Client: The target is a tetratricopeptide repeat-containing protein from Flavobacteriaceae.

Target sequence: MNDIEGLFFEADKLLVDNKIIEGRDLLLEILMDYPDYGRAHNHLGWIYHYKLVDFVKAQKHYKLALKYEKNYYSTYTNYAYFLTDIKSYDAMLKFGEDTLKINGVDKGIIYNQMARAYELKFKLKEAYRYYKTAKMHSTAGNYIEEINASLQRIQGKMNFFQKISIIFK

Starting minibinder: MEEIRIFRGKNYILRIKVTRRKKYTTYDVEMRFRSRGVEIIYSKNYVLMKGEKKPRAYGMGELPRDRDVEEIVEKALKKLI

Co-folded model of the target and the binder:
Amino acid sequence: MNDIEGLFFEADKLLVDNKIIEGRDLLLEILMDYPDYGRAHNHLGWIYHYKLVDFVKAQKHYKLALKYEKNYYSTYTNYAYFLTDIKSYDAMLKFGEDTLKINGVDKGIIYNQMARAYELKFKLKEAYRYYKTAKMHSTAGNYIEEINASLQRIQGKMNFFQKISIIFK
Amino acid sequence: MEEIRIFRGKNYILRIKVTRRKKYTTYDVEMRFRSRGVEIIYSKNYVLMKGEKKPRAYGMGELPRDRDVEEIVEKALKKLI
Repeated sequence: MNDIEGLFFEADKLLVDNKIIEGRDLLLEILMDYPDYGRAHNHLGWIYHYKLVDFVKAQKHYKLALKYEKNYYSTYTNYAYFLTDIKSYDAMLKFGEDTLKINGVDKGIIYNQMARAYELKFKLKEAYRYYKTAKMHSTAGNYIEEINASLQRIQGKMNFFQKISIIFK
Repeated sequence: MEEIRIFRGKNYILRIKVTRRKKYTTYDVEMRFRSRGVEIIYSKNYVLMKGEKKPRAYGMGELPRDRDVEEIVEKALKKLI
């Protein structure tokens, strides 16, 4: 089969079936012939991020995915989760600012990851505001419940003065 | 062969790009809602391989699940198969 997209769907199916090594090897074969196939880089980033746990390779492939394929919106949310997982909070905030300008991206997820970054930097007022904005952009009930838990956690960390400031803003 | 199908509801616009190939068909779904003064975008890609009964979502990076949105999308996909 000379159809690179068909091979990609085979690799995707392997990953859905938890055949991680086979999926990785097929994606690497795709990239031998088509090194700029951004969707394959996204899936390799995901494999190294969650399955093989090699964050150097994960970041490399996620960055290549973002370089080569601007309209594969899953990569933006995957990279946001990745930056949070490796505790690169300043990078997450900068990435979030650029990504929010892109139509098609799940803004609820991006706002939520930015809020987590603010929280872990102890910028609690900013975190609260970004969690509230993430909630406005979210429709999935379970995800909204997670955001509500985060808002409650933040209020438990805030002093009285900080709590007063979020009521009036 | 490509075509774009548009489905409209009270509070949403659903756009599906259908691309038919010899061994598979892809459905690139984008649904837009306006709610609470903001635009909410659902975007998901599906593939139907030759011989399979229904499209499956593809792409690593699961989105939060919204049953109402998924039911609308599944109903629209069923009309296009």

Consultant: All structures and binding effects here are computed predictions, not measurements.

Client: Is I40L+R56Y better, worse or the same as the starting design for binding? Binder Ile40 rests against target His137 and Thr139. Binder Arg56 forms a salt bridge with target Asp12, hydrogen-bonds to the Phe9 backbone and leans on Lys13.

Consultant: Worse, by prediction. Leu40 keeps only His137, and Tyr56 merely grazes Asp12 and Lys13. Losing the charge pair is a plausible cause, though either mutation could contribute.

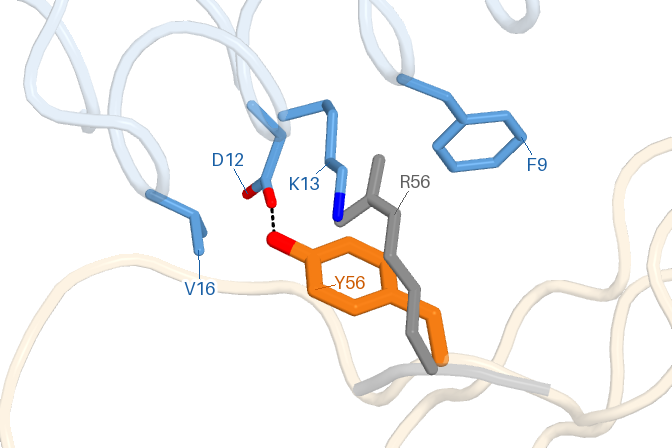
R56Y beside target Phe9, Asp12, Lys13 and Val16, with the old side chain gray, the new one orange and target residues blue. Only one of the repeated predictions is pictured each time, with dashes for its possible hydrogen bonds; the discussion ignores those that don't recur across predictions.

Client: Rate Y24A+M60F. Tyr24, on the binder's third strand, hydrogen-bonds to target Asp3 and Glu5 and covers Gly6 and Phe9. Binder loop residue Met60 nestles against target Leu15, His43 and Trp46.

Consultant: Most likely harmful to predicted binding. Ala24 retains only Phe9, while Phe60 keeps methionine's contacts and adds target Val16. Stripping away the tyrosine probably costs more than a new salt bridge from binder Arg21 to Glu5 repays.

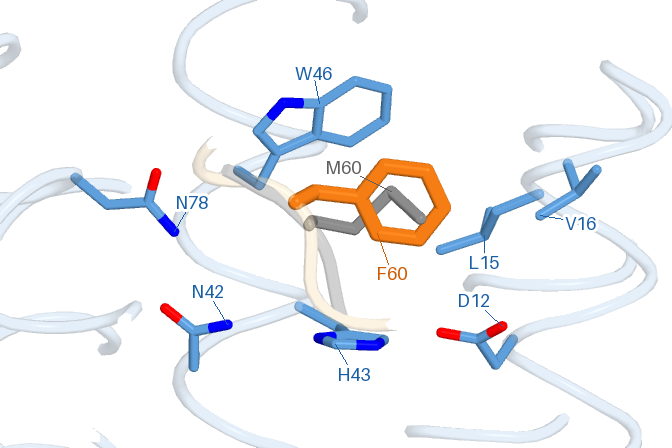
M60F among target Leu15, Val16, His43, Trp46 and Asn78.

Client: True or false: G9S+S35H changes binding very little. Neither binder residue, on the first and third strands respectively, has a steady target contact.

Consultant: False; predicted binding improves, making this the current lead. His35 settles against target Thr139, while Ser9 makes no lasting contact and binder Ile41 slips off target Gly104. The larger histidine may help by reaching surface that serine cannot, but its effect isn't isolated.

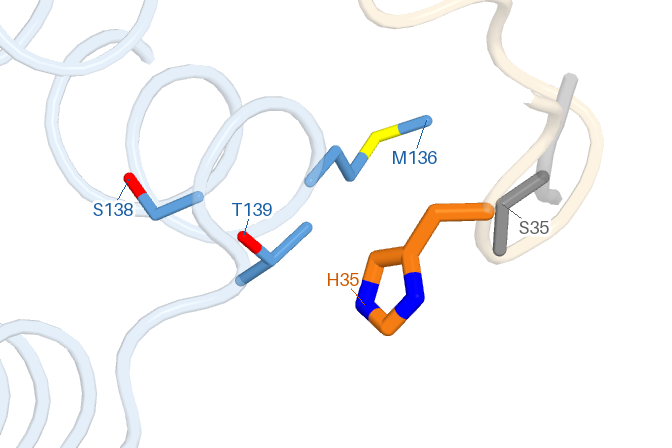
S35H near target Met136, Ser138 and Thr139.

Client: Could K23Q+Y58F weaken the interaction? Both sit in binder loops. Lys23 brushes target Asp3; Tyr58 lies against target Phe8, Phe9 and Tyr72 and hydrogen-bonds to Arg39.

Consultant: Unlikely; predicted binding stays similar, and a tie leaves the current lead unchanged. Gln23 has no steady partner. Phe58 keeps the aromatic neighbors and rests against Arg39 without the hydrogen bond, suggesting the hydroxyl is dispensable.

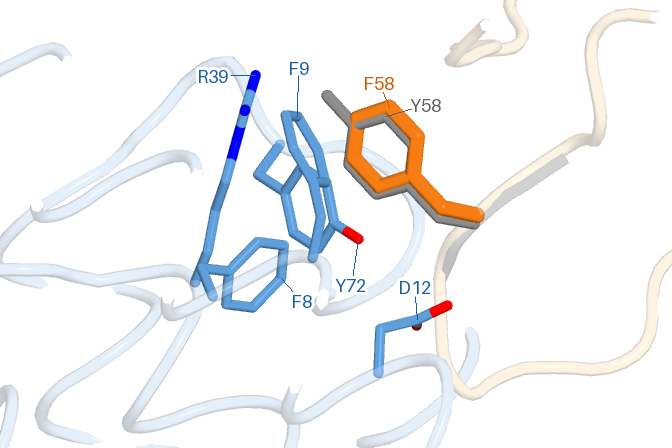
Y58F with target Phe8, Phe9, Arg39 and Tyr72.

Client: Is R36H+Y58D better, worse or the same as the current lead? Binder loop residue Arg36 skims target Lys135 and Ile144, and Tyr58 sits in that aromatic patch.

Consultant: The same, as modelled. His36 loses touch with the target, while Asp58 contacts Phe9 and hydrogen-bonds to Tyr72. That new bond may offset the missing ring.

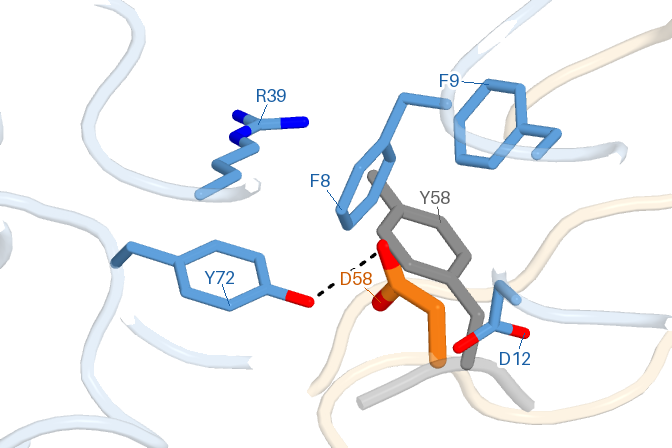
Y58D with target Phe8, Phe9, Arg39 and Tyr72.

Client: How would you rate Y24T+F33M? Binder Tyr24 holds target Asp3, Glu5, Gly6 and Phe9, while Phe33, on the same strand, meets target Thr139.

Consultant: Harmful, the predictions say. Thr24 reaches only Phe9, Met33 has no stable contact, and binder Gly59 loses its backbone hydrogen bond to target Asp12. Binder Arg21 now touches Glu5, apparently too little to replace what the rings provide.

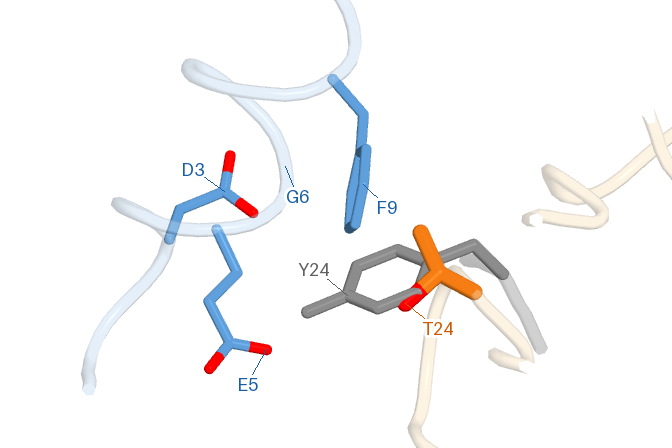
Y24T facing target Asp3, Glu5, Gly6 and Phe9.

Client: True or false: R36T+I41V makes little difference. Binder Arg36 has only its glancing contacts, and Ile41, on the fourth strand, presses on target Asn103.

Consultant: True, by prediction. Thr36 hydrogen-bonds to the backbone of target Met136, while the shorter Val41 just brushes target Asn103, Gly104 and Val105. A small gain and a small loss may cancel.

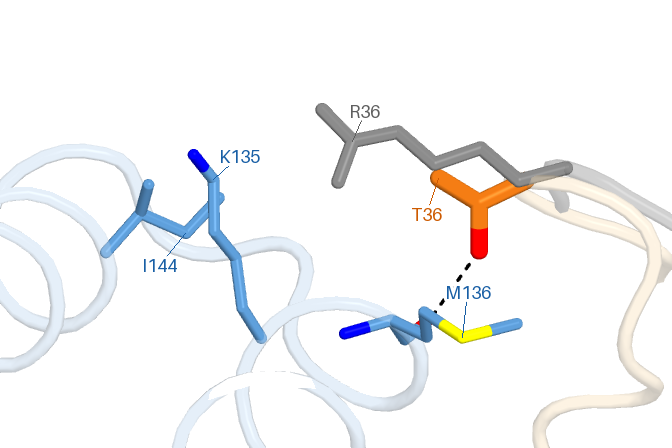
R36T near target Lys135, Met136 and Ile144.

Client: Could Y24H+E62D weaken binding? Binder Tyr24 bonds to target Asp3 and Glu5, and binder loop residue Glu62 scarcely reaches target Tyr81.

Consultant: Unlikely; it is expected to stay similar. His24 lacks the hydrogen bonds but still covers Glu5 and Phe9, binder Arg21 gains a salt bridge to Glu5, and Asp62 has no steady contact. A flat ring at 24 may preserve packing that alanine and threonine cannot.

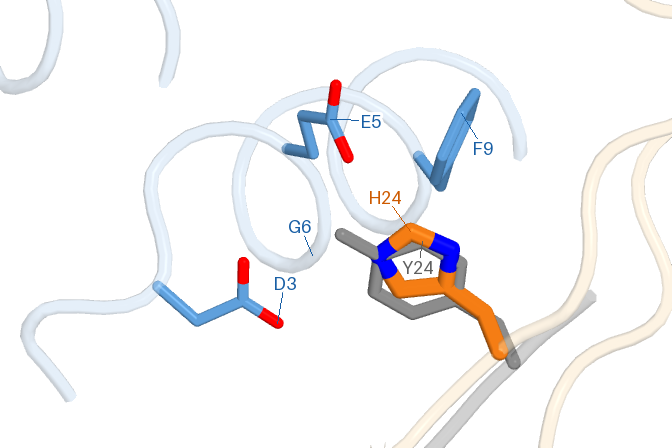
Y24H facing target Asp3, Glu5, Gly6 and Phe9.

Client: Is Y58E+P64L better, worse or the same? Binder Tyr58 engages the target's aromatic patch and Arg39; binder loop residue Pro64 sits against target Ile109 and Tyr143.

Consultant: Predicted to be worse. Glu58 touches Phe9 and Tyr72 and pairs with Arg39, but brings its negative charge close to target Asp12, which the shorter aspartate avoids. Leu64 keeps proline's partners. Charge repulsion or a floppier loop could be responsible.

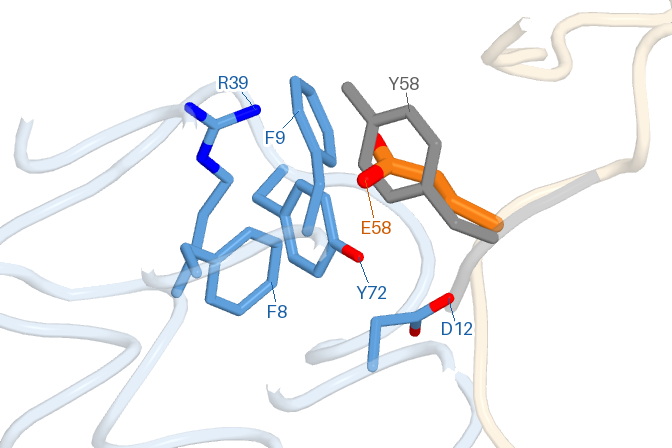
Y58E with target Phe9, Asp12, Arg39 and Tyr72.

Client: Rate I41M+E62A. Binder Ile41 contacts target Asn103, and binder Glu62 lightly touches target Tyr81.

Consultant: Most likely harmful, as modelled. Met41 adds target Gly104 and Ala62 rests on Tyr81, while binder Pro64 leaves target Ile109. These mixed changes don't clearly explain the decline.

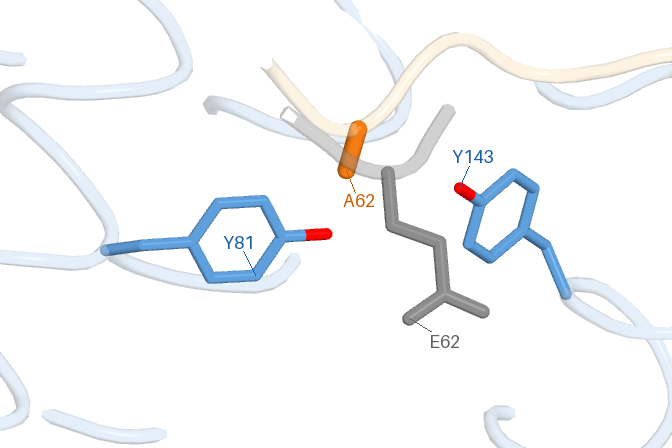
E62A beside target Tyr81 and Tyr143.

Client: True or false: I40T+D66H changes binding very little. Binder Ile40 leans on target His137, and binder loop residue Asp66 hydrogen-bonds to target Thr139.

Consultant: False; predicted binding deteriorates. Thr40 and His66 only graze the target. The binder also loses Phe33's contact with Thr139, Gly59's with Asp12 and Pro64's with Ile109. Although its Arg65 and Arg67 find target Tyr143 and Ala140, the interface seems to loosen broadly.

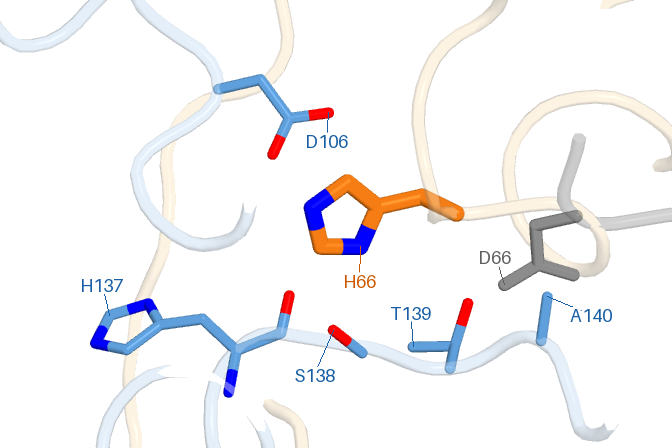
D66H near target Asp106, His137, Ser138, Thr139 and Ala140.

Client: Could Y24K+R56W weaken the interaction? Binder Tyr24 bonds to target Asp3 and Glu5, and binder Arg56 pairs with target Asp12.

Consultant: Yes, the predicted weakening is large. The binder adopts a different pose, with Lys24 bonding to the backbone of target Leu120 and Trp56 against target Glu119, Leu120 and Arg153. Removing both polar anchors probably leaves too little to hold the original arrangement.

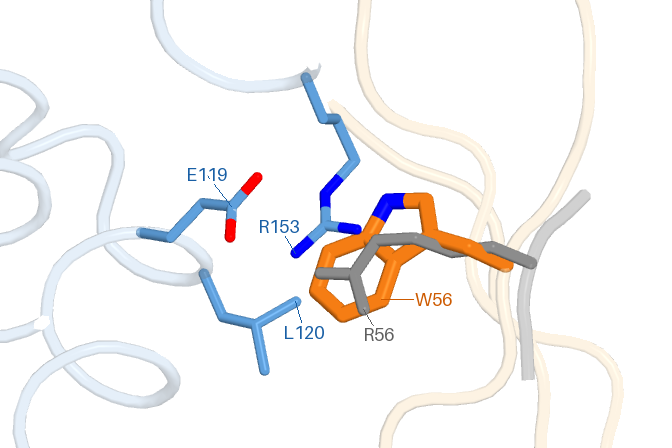
R56W near target Glu119, Leu120 and Arg153, with the old binder laid onto the new pose.

Client: Is S43L+G61A better, worse or the same? Ser43, on the binder's fourth strand, touches target Tyr73; binder loop residue Gly61 skims target Trp46 and Asn78.

Consultant: About the same, by prediction. Leu43 adds target Gly104 and Ala61 meets target Ser74, but binder Tyr58 loses its Arg39 bond and Tyr72 contact. The extra bulk appears to trade one set of contacts for another.

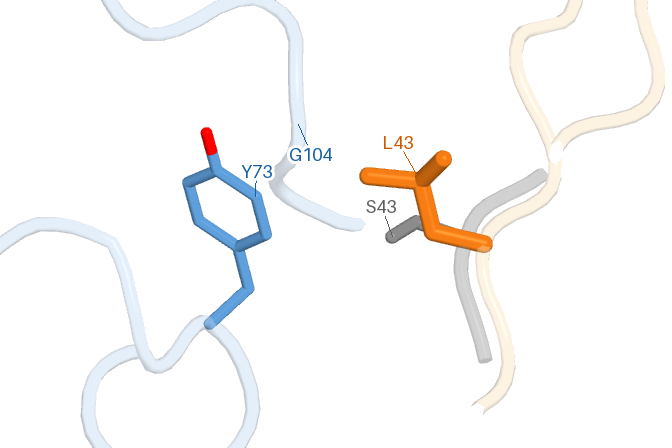
S43L beside target Tyr73 and Gly104.

Client: Rate V47E+Y58W. Binder Val47, on the fourth strand, rests on target Phe9, which binder Tyr58 also contacts along with Phe8, Arg39 and Tyr72.

Consultant: Very harmful, according to the predictions. The binder can't be placed reliably, so there are no new contacts to interpret. A charge against the nonpolar Phe9, an oversized ring at 58, or both might be to blame.

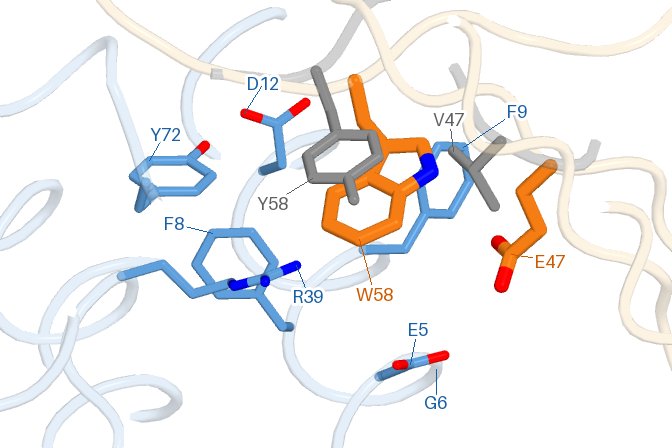
V47E+Y58W with target Phe8, Phe9, Asp12, Arg39 and Tyr72.

Client: True or false: M60V+L63F has little effect. Binder Met60 contacts target Leu15, His43 and Trp46, with a backbone hydrogen bond to Asn78. Leu63, in the same loop, brushes target Thr77 and Ile109.

Consultant: False; predicted binding improves, and both mutations join the current lead. Val60 keeps all but Leu15, and Phe63 has no steady partner. Binder Tyr58 leaves target Tyr72, and binder Glu62 nears the like-charged target Glu146. These contacts don't explain the gain; perhaps the branched valine steadies the loop.

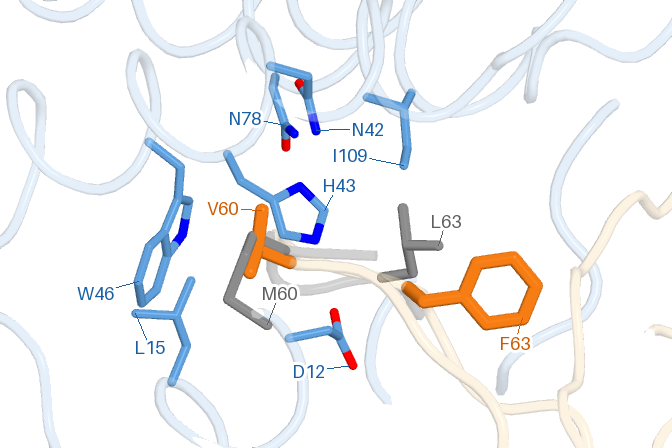
M60V+L63F among target Leu15, His43, Trp46, Asn78 and Ile109.

Client: Could I4T+E30Q weaken binding? These binder residues, on the first and third strands, make no lasting target contact.

Consultant: Unlikely; modelled binding stays similar. Thr4 remains unengaged and Gln30 grazes target Tyr73 and Gly104, so both seem peripheral. Binder Ser43 bonds to the Gly104 backbone and binder Phe63 reaches target Ser74, without evident benefit.

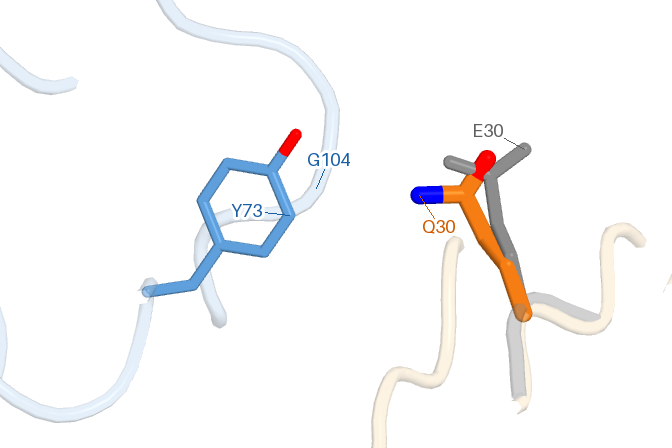
E30Q near target Tyr73 and Gly104.

Client: Is S43N+E62P better, worse or the same? In the current lead, Ser43 just reaches target Tyr73 and Gly104, while Glu62 hydrogen-bonds to target Tyr81 close to Glu146.

Consultant: The same, as computed. Asn43 lies against Tyr73 and bonds to the Gly104 backbone; Pro62 rests on Tyr81, shedding both hydrogen bond and charge. New hydrogen bonds from binder Arg32, Phe63 and Arg65 may be offset by lost packing at its Val38, Ile41 and Pro64.

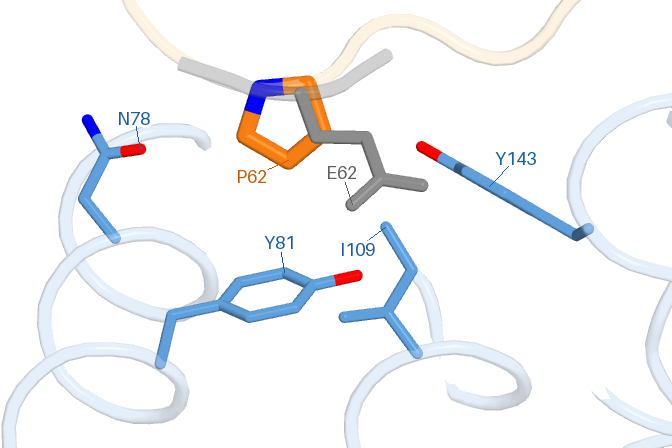
E62P with target Asn78, Tyr81, Ile109 and Tyr143.

Client: Rate F33Y+V60N. Binder Phe33 touches target Thr139, and binder Val60 sits against target His43 and Trp46.

Consultant: Most likely harmful to predicted binding. Tyr33 adds a hydrogen bond to Thr139 and Asn60 keeps valine's contacts, but binder Gly59 loses its bond to target Asp12. Despite added packing by binder Tyr58 and Phe63, a polar amide beside Trp46 may pay too much for giving up water.

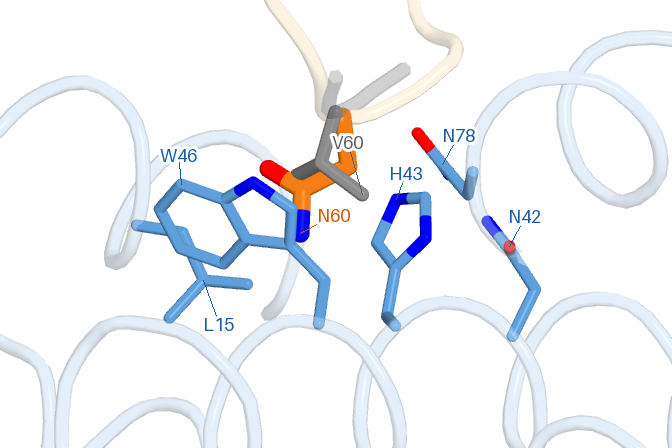
V60N among target Leu15, Asn42, His43, Trp46 and Asn78.

Client: Which design comes out best overall?

Consultant: The one carrying G9S+S35H+M60V+L63F. It is predicted to bind better than the start, with a confidently modelled interface.

Final sequence: MEEIRIFRSKNYILRIKVTRRKKYTTYDVEMRFRHRGVEIIYSKNYVLMKGEKKPRAYGVGEFPRDRDVEEIVEKALKKLI

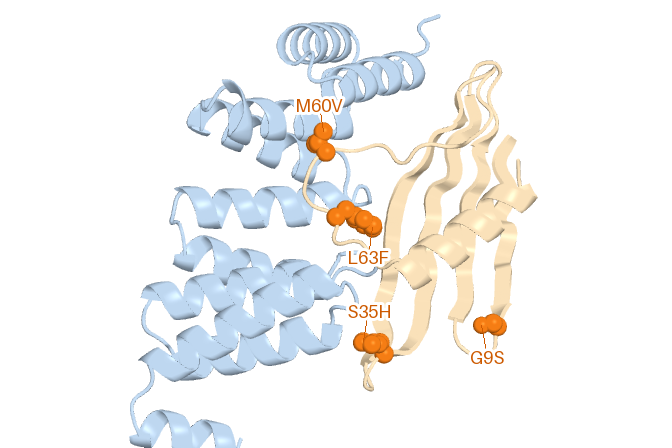
The final complex, with the target pale blue, the binder pale orange and side chains that differ from the start as orange spheres.

Client: What does this target want from a binder?

Consultant: The predictions favor surrounding target Phe9 with binder Tyr24, Thr26, Val47, Met49 and Tyr58. Position 24 seems to want a ring, tyrosine or histidine, while 58 also tolerates phenylalanine or aspartate. Target Asp12 is best served by a positive Arg56 and the Gly59 backbone, whose bond disappears in several losing rounds.

They also favor a nonpolar residue at binder position 60, valine in the best design, against target His43 and Trp46. Binder Phe33, His35, Val38 and Ile40 supply rings and branched side chains along target Met136 to Thr139, with Asp66 adding a hydrogen bond and Pro64 covering target Ile109 and Tyr143. Binder positions 36 and 43 look forgiving.

The predictions disfavor designs with small residues or lysine at 24, aromatics at 56, glutamate at 47 or 58, tryptophan at 58, asparagine at 60, or replacements for Ile40, Pro64 or Asp66. Because the mutations come in pairs, each single-position preference remains an inference.